# Reshaping a minibinder against a cupin protein

The target was a cupin type-2 domain-containing protein from Corynebacterium.

Target sequence: MGRNSRPPGGGRCTPRPPCLGLRWEVTNPDQRSEETEDMNTDIPGLSVVELPDTVATPDPGRTLPATRRILKAEGVDLISFTFSPGQVLGEHHTAHPVTIQCLDGEIDLVLADTTVRLRQGTLLHLEAGITHHVQATPEATEPATILVSLLTGHREVK

Starting binder: LSERERRIIRRLEREGREFMEGFGGDFEVIARPRRRSSSSDDDVYYVLYLILDGELIFVFPIRERQ

Predicted complex (target, then binder):
Amino acid sequence: MGRNSRPPGGGRCTPRPPCLGLRWEVTNPDQRSEETEDMNTDIPGLSVVELPDTVATPDPGRTLPATRRILKAEGVDLISFTFSPGQVLGEHHTAHPVTIQCLDGEIDLVLADTTVRLRQGTLLHLEAGITHHVQATPEATEPATILVSLLTGHREVK
Amino acid sequence: LSERERRIIRRLEREGREFMEGFGGDFEVIARPRRRSSSSDDDVYYVLYLILDGELIFVFPIRERQ
Repeated sequence: MGRNSRPPGGGRCTPRPPCLGLRWEVTNPDQRSEETEDMNTDIPGLSVVELPDTVATPDPGRTLPATRRILKAEGVDLISFTFSPGQVLGEHHTAHPVTIQCLDGEIDLVLADTTVRLRQGTLLHLEAGITHHVQATPEATEPATILVSLLTGHREVK
Repeated sequence: LSERERRIIRRLEREGREFMEGFGGDFEVIARPRRRSSSSDDDVYYVLYLILDGELIFVFPIRERQ
């Protein structure tokens, strides 16, 4: 049985400089054929995260959303929250400014008497010290996920 | 501190710890009563501080009915 050899060093110093943006007008090539090498995992100062694989798994048996720290890096802490129907993160403020991005589903952020509905692709920024709460929408039937970036490089508000 | 206040603090800290377990790393959960009771209202106020890897991240004001 012959082994399909994988020449790991086959002269890959600069594969293709094909900054040729012409692929699309020449043919309809399947651009997915380009293999992405995982060369970034060992580069100092670089962190790469595949969010679909790392966000919090739903935990519907609780009143609180499921949580997962995605990445702790200089100047930022990335945290995911996954809200099953009925789950609420009660009124609070963050000690640092944050961004909140809805990755899947819909989530309500309630600030004073205003409700901001985050849909997939919605991104907002909130200053430290601003009181709010976050909840699954009243009509939710499926989990929804947000990504929170705590901007820890900015001043802390207690 | 009254026995009721101690019970509330223990409950808040337990709930905070359950929440923080999803983050990994070293965390601290601290509940403290907030001095406040003279404004015609029976509520007692607490603050729950959630600290991750030595850094304060969330602050929850909590109001408990008497």

All structures and binding effects described here were predicted by computation, and none was measured.

## 1. E18->G, F23->Y, E55->K

In the binder's helix, E18 grazed target R62, while F23 lay against target T67, R69, I79 and F81. On its third strand, E55 hydrogen-bonded to target H96. Predicted affinity fell.

The binder shifted, Y23 kept only T67 and I79, and K55 lost the H96 bond. Either loss may have mattered.

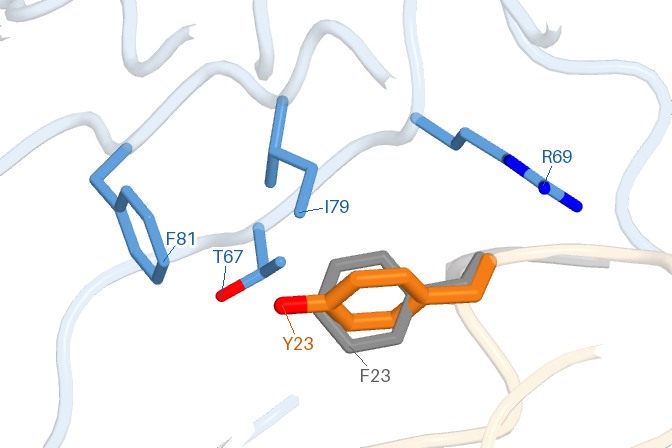
F23->Y (old side chain gray, new orange) by target T67, R69, I79 and F81 (blue), with the parent overlaid on the new pose. Only one of the repeated predictions is pictured each time, with dashes for its possible hydrogen bonds; only those that persist from model to model count as bonds in the text.

## 2. G22->L, F23->Y

The same tyrosine came with a substitution at binder G22, which had skimmed target T67, R68 and R69. Predicted affinity fell sharply.

L22 leaned on target T67 while binder F19 lost it, and Y23 again missed target R69 and F81. Extra bulk may have kept the helix from seating.

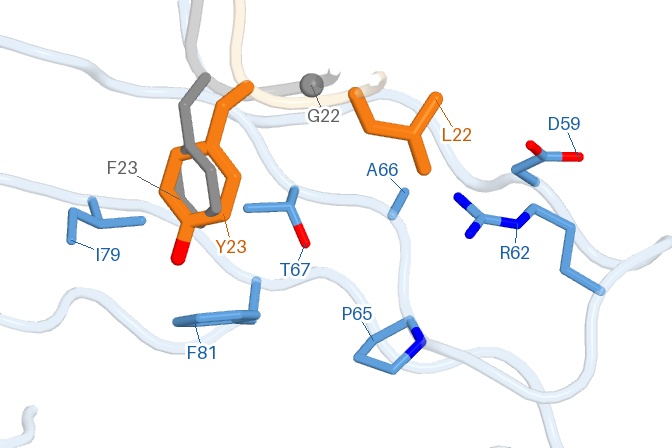
G22->L and F23->Y near target R62, P65, T67, I79 and F81.

## 3. E55->K, I57->L, V59->K

Binder I57 and V59 paired backbone to backbone with target A95 and H93, and E55 bonded to target H96. A large fall in predicted affinity followed.

No reliable pose emerged. Isoleucine and valine are beta-branched and favor strands, so replacing them may have loosened the pairing.

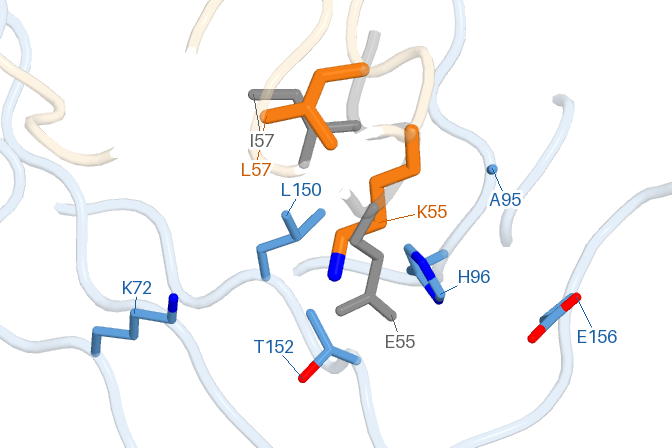
I57->L and E55->K with target A95, H96, L150 and E156.

## 4. G22->E, L56->H

Binder G22 sat lightly against the target's T67 strand, and L56 rested on target A95 and K158. Predicted affinity fell steeply.

E22 formed a salt bridge with target R62, but H56 made only glancing contacts and binder I57 lost its backbone bond to A95. Weaker strand pairing plausibly outweighed the new bridge.

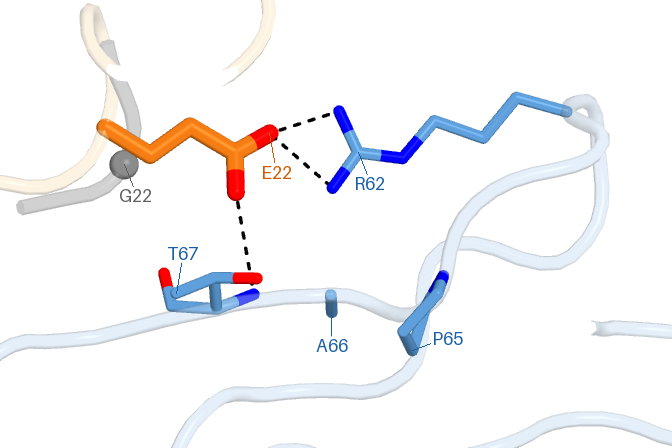
G22->E beside target R62, P65, A66 and T67.

## 5. L52->S, E55->L, V59->N

Binder L52 touched target R69, E55 bonded to target H96, and V59 paired with target H93. This mutant's predicted affinity fell far below the parent's.

It could not be placed with confidence. Trading two nonpolar side chains for polar ones, and a hydrogen-bond acceptor for leucine, may have mismatched the surface.

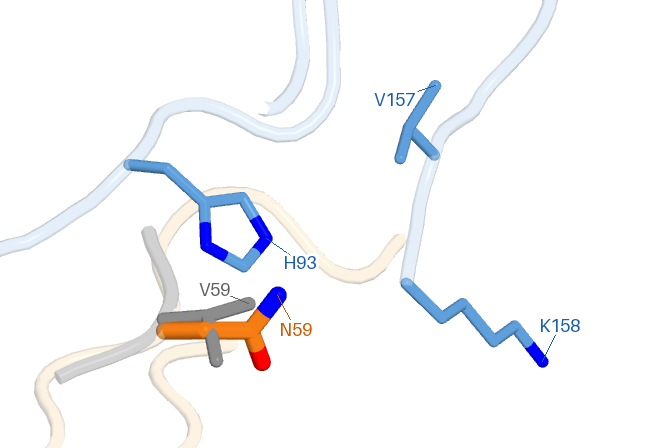
V59->N, overlaid on the parent's pose, with target H93, V157 and K158.

## 6. G22->A, D53->Q, L56->M

Binder D53 formed a salt bridge with target R69, which G22 also brushed, while L56 contacted target A95 and K158. Predicted affinity fell heavily.

The pose was uncertain, so contacts offered no explanation, although neutral glutamine could not have kept the bridge.

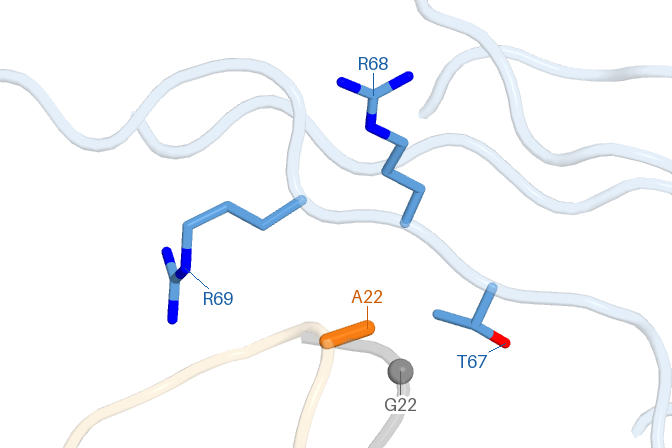
G22->A next to target T67, R68 and R69.

## 7. E18->Q, F19->L, F23->L

Binder F19 covered target L64, T67, F81 and L89, F23 filled the adjoining patch, and E18 grazed target R62. Predicted affinity rose, and this mutant became the parent.

Both leucines gave up F81, but L19 gained a backbone hydrogen bond to target T67 and L23 added target R68. Q18 made a backbone hydrogen bond to R62. Smaller nonpolar side chains may have seated the helix better, though no substitution was tested alone.

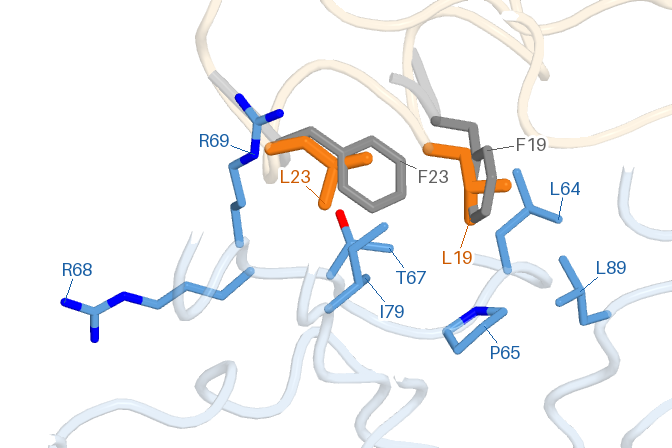
F19->L and F23->L among target L64, T67, R68, R69, I79 and L89.

## 8. L56->Y, F60->H

Binder L56 lay on target A95, and F60 against target L89, G90 and H92. Predicted affinity fell markedly.

No dependable pose was found. Tyrosine may have been too large for its site, or histidine too polar to replace phenylalanine.

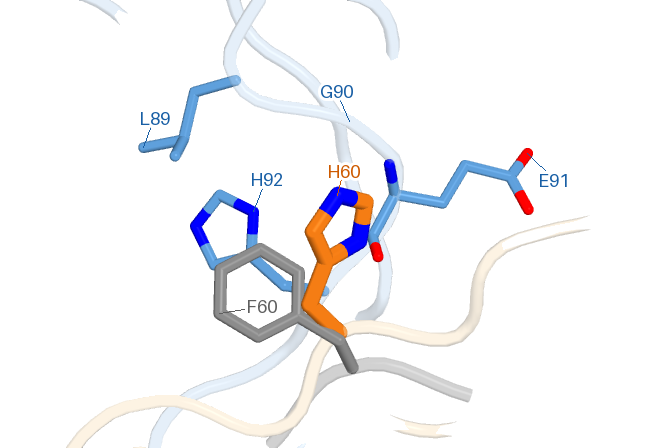
F60->H with target L89, G90, E91 and H92.

## 9. E13->R, P61->H

Binder E13 had no stable target contact, and P61 only skimmed target E91 and H92. Predicted affinity rose, and both substitutions passed into the new parent.

H61 paired with the backbone of target E91, rested on H92 and hydrogen-bonded to H93. Proline lacks a backbone NH, so replacing it probably let the strand pairing extend. R13 stayed unengaged, and its share was unknown.

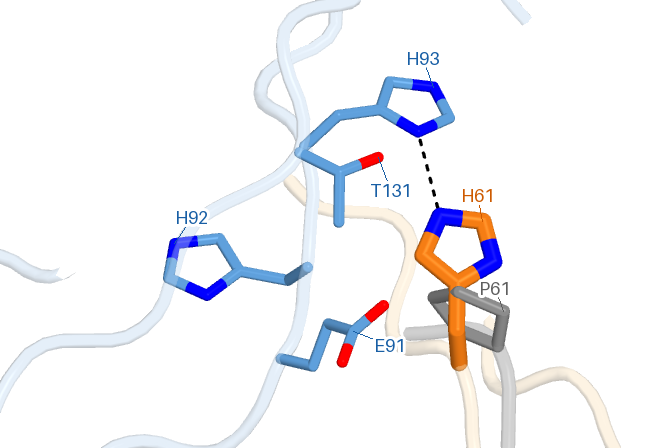
P61->H with target E91, H92, H93 and T131.

## 10. L1->M, M20->R

Neither the binder's terminal L1 nor its helical M20 touched the target consistently. Predicted affinity fell.

The replacements made no steady contact either, but binder L19 lost target T67 and L89, and L23 lost target R68. Arginine may have disturbed the helix carrying those leucines.

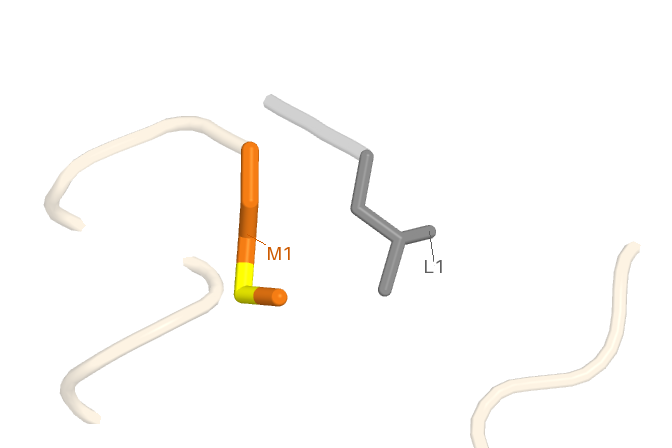
L1->M, with the parent overlaid on the new pose and no target residue nearby.

## 11. M20->R, F27->S

Binder F27, on the first strand, lacked a lasting target contact, as did M20. The result was a fall in predicted affinity.

Binder Q18 gained contacts along target R62 to L64, yet L19 and L23 suffered the same losses as before. That pointed toward the shared arginine.

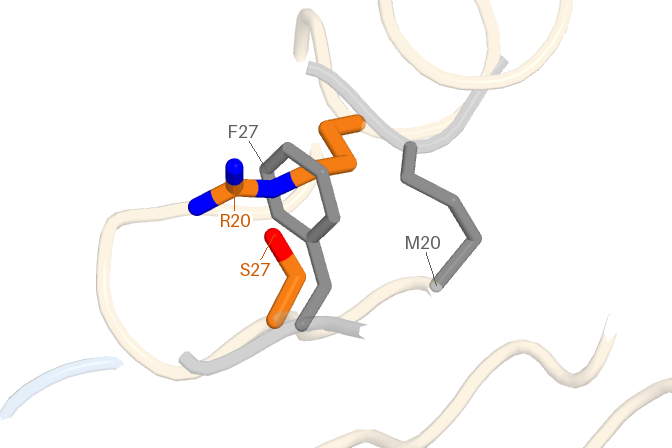
M20->R and F27->S, with no target residue close enough to draw.

## 12. M20->R, P33->I

Here the arginine accompanied a substitution at binder P33, another first-strand residue without a steady target partner. Predicted affinity fell sharply.

The leucine losses recurred despite new contacts elsewhere. I33 may have deepened the fall through the binder's fold, but the contacts did not show how.

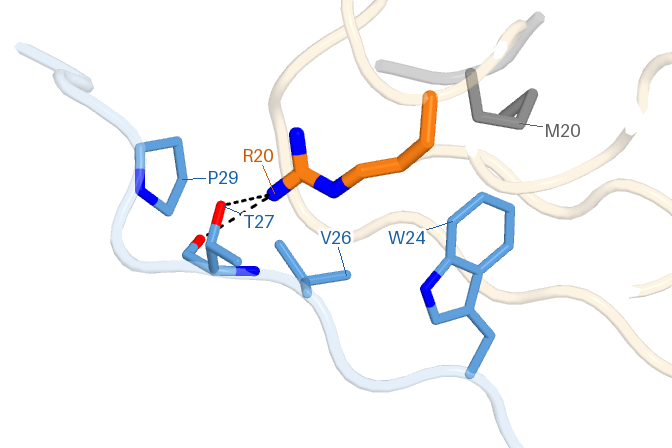
M20->R near target W24, V26, T27 and P29, with the parent overlaid on the new pose.

## 13. F27->S, S37->R

Neither binder F27 nor loop residue S37 held the target. Predicted affinity was essentially unchanged, and the parent was kept.

Both positions stayed unengaged, and binder L19 kept its contacts, though L23 lost target T67. Serine thus seemed tolerable at 27, strengthening the suspicion against M20->R in mutant 11.

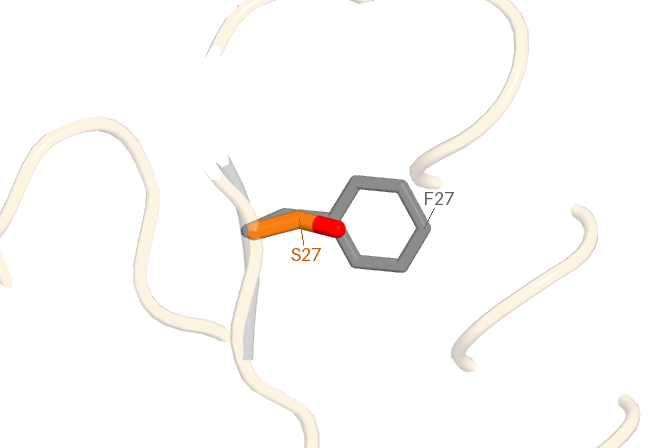
F27->S, with no target residue within drawing range.

## 14. M20->R, P33->I, I51->Y

Binder I51, on the second strand, had no persistent target contact, like M20 and P33. Predicted affinity fell by a wide margin.

Y51 found no steady partner, and binder L19 and L23 lost the same contacts as in the earlier M20->R mutants, again suggesting an indirect effect.

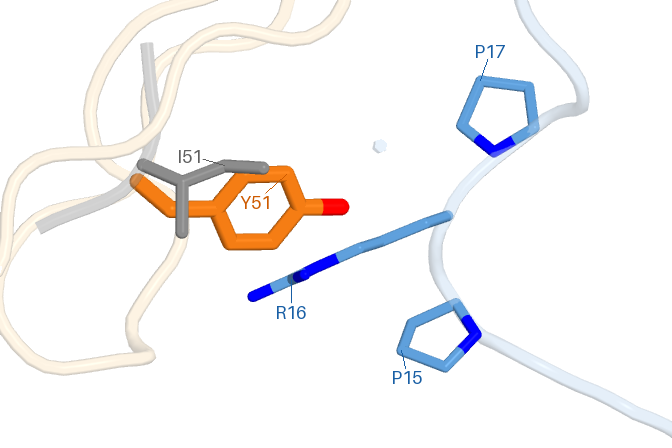
I51->Y near target P15, R16 and P17, with the parent overlaid on the new pose.

## 15. L19->F, D53->R

Binder L19 touched target L64 and L89 and bonded to T67, while D53 bridged to target R69. Predicted affinity fell steeply.

The pose moved, and F19 reached target F81 without keeping the T67 bond. R53 put a positive charge beside R69, probably turning attraction into repulsion.

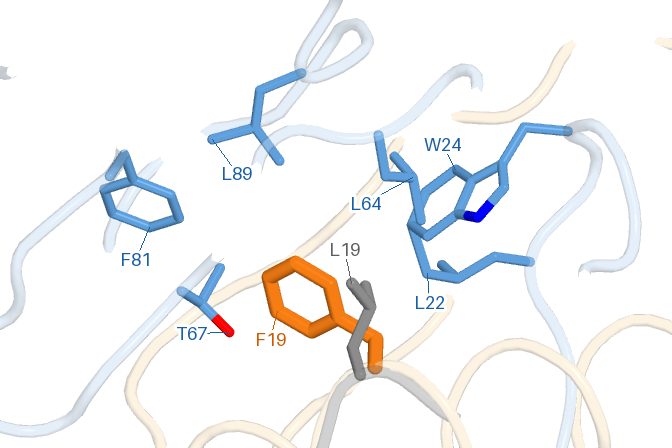
L19->F among target W24, L64, T67, F81 and L89, with the parent overlaid on the new pose.

## 16. L23->I, D53->P, F60->E

Binder L23 spanned target T67, R68, R69 and I79, D53 paired with R69, and F60 covered target L89, G90 and H92. The fall in predicted affinity was large.

In a shifted pose, I23 lost both target arginines, P53 made no salt bridge, and E60 merely brushed target H92 and H93. Several anchors seemed to weaken together.

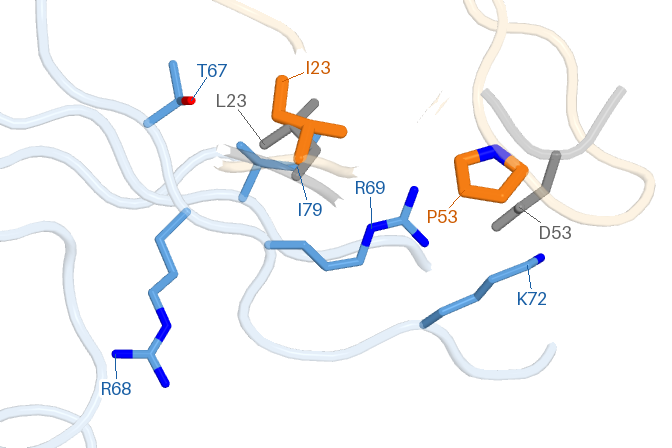
L23->I and D53->P with target T67, R68, R69, K72 and I79.

## 17. E15->Y, L23->W, D53->Q

Binder E15 leaned on target L64, L23 occupied the patch around target T67, and D53 bridged to target R69. Predicted affinity fell.

Y15 and W23 kept the old contacts and added hydrogen bonds to target G90 and T67, respectively. However, Q53 reduced the bridge to a hydrogen bond and binder E55 lost target H96, which perhaps outweighed the gains.

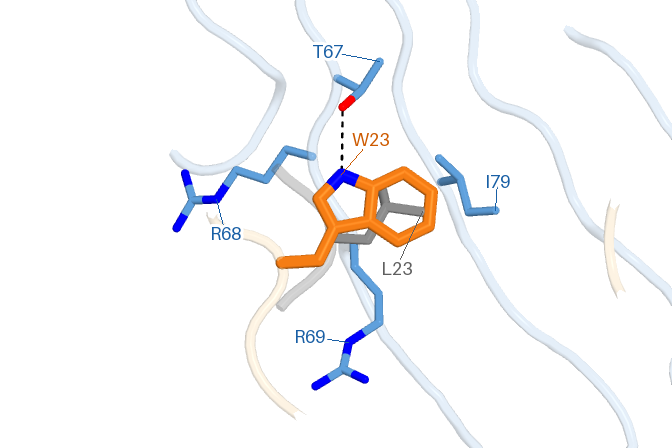
L23->W against target T67, R68, R69 and I79.

## 18. L19->M, D43->E, I57->P

Binder L19 contacted target L64, T67 and L89, D43 had no steady partner, and I57 paired with target A95 and touched L150. Predicted affinity fell greatly.

M19 lost L64, and P57 made only faint contacts. With no backbone NH, proline likely broke the strand pairing.

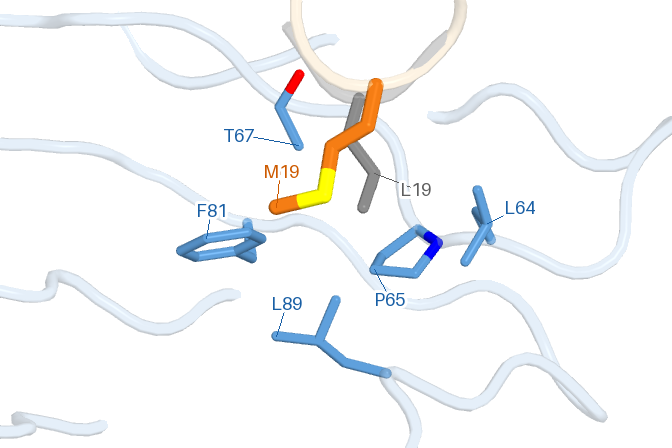
L19->M with target L64, P65, T67, F81 and L89.

## What this target wants from a binder

Mutant 9 was the best design, with predicted affinity far above the start. It carried E13->R, E18->Q, F19->L, F23->L and P61->H.

Final binder: LSERERRIIRRLRREGRQLMEGLGGDFEVIARPRRRSSSSDDDVYYVLYLILDGELIFVFHIRERQ

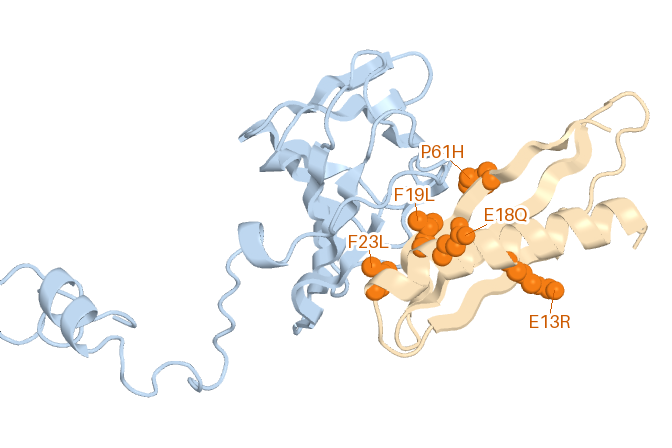
The final complex, with the target pale blue, the binder pale orange and side chains changed from the start as orange spheres.

The predictions favored a binder strand whose I57, V59 and H61 paired with the backbones of target A95, H93 and E91. Beta-branched residues suited 57 and 59, nonpolar L56, F58 and F60 supplied packing, and E55 hydrogen-bonded to target H96.

On the binder's helix, they favored leucines at 19 and 23 against the target surface around L64, T67, I79 and L89, with glycine at 22 and methionine at 20. Target R69 was best met by nonpolar L52 and negatively charged D53 on the binder.

They disfavored proline in the pairing strand, polar replacements at 59 or 60, larger residues at 22, aromatic rings at 23, arginine at 20 and loss of the acid at 53. Because every mutant combined substitutions, each of these preferences remained an inference.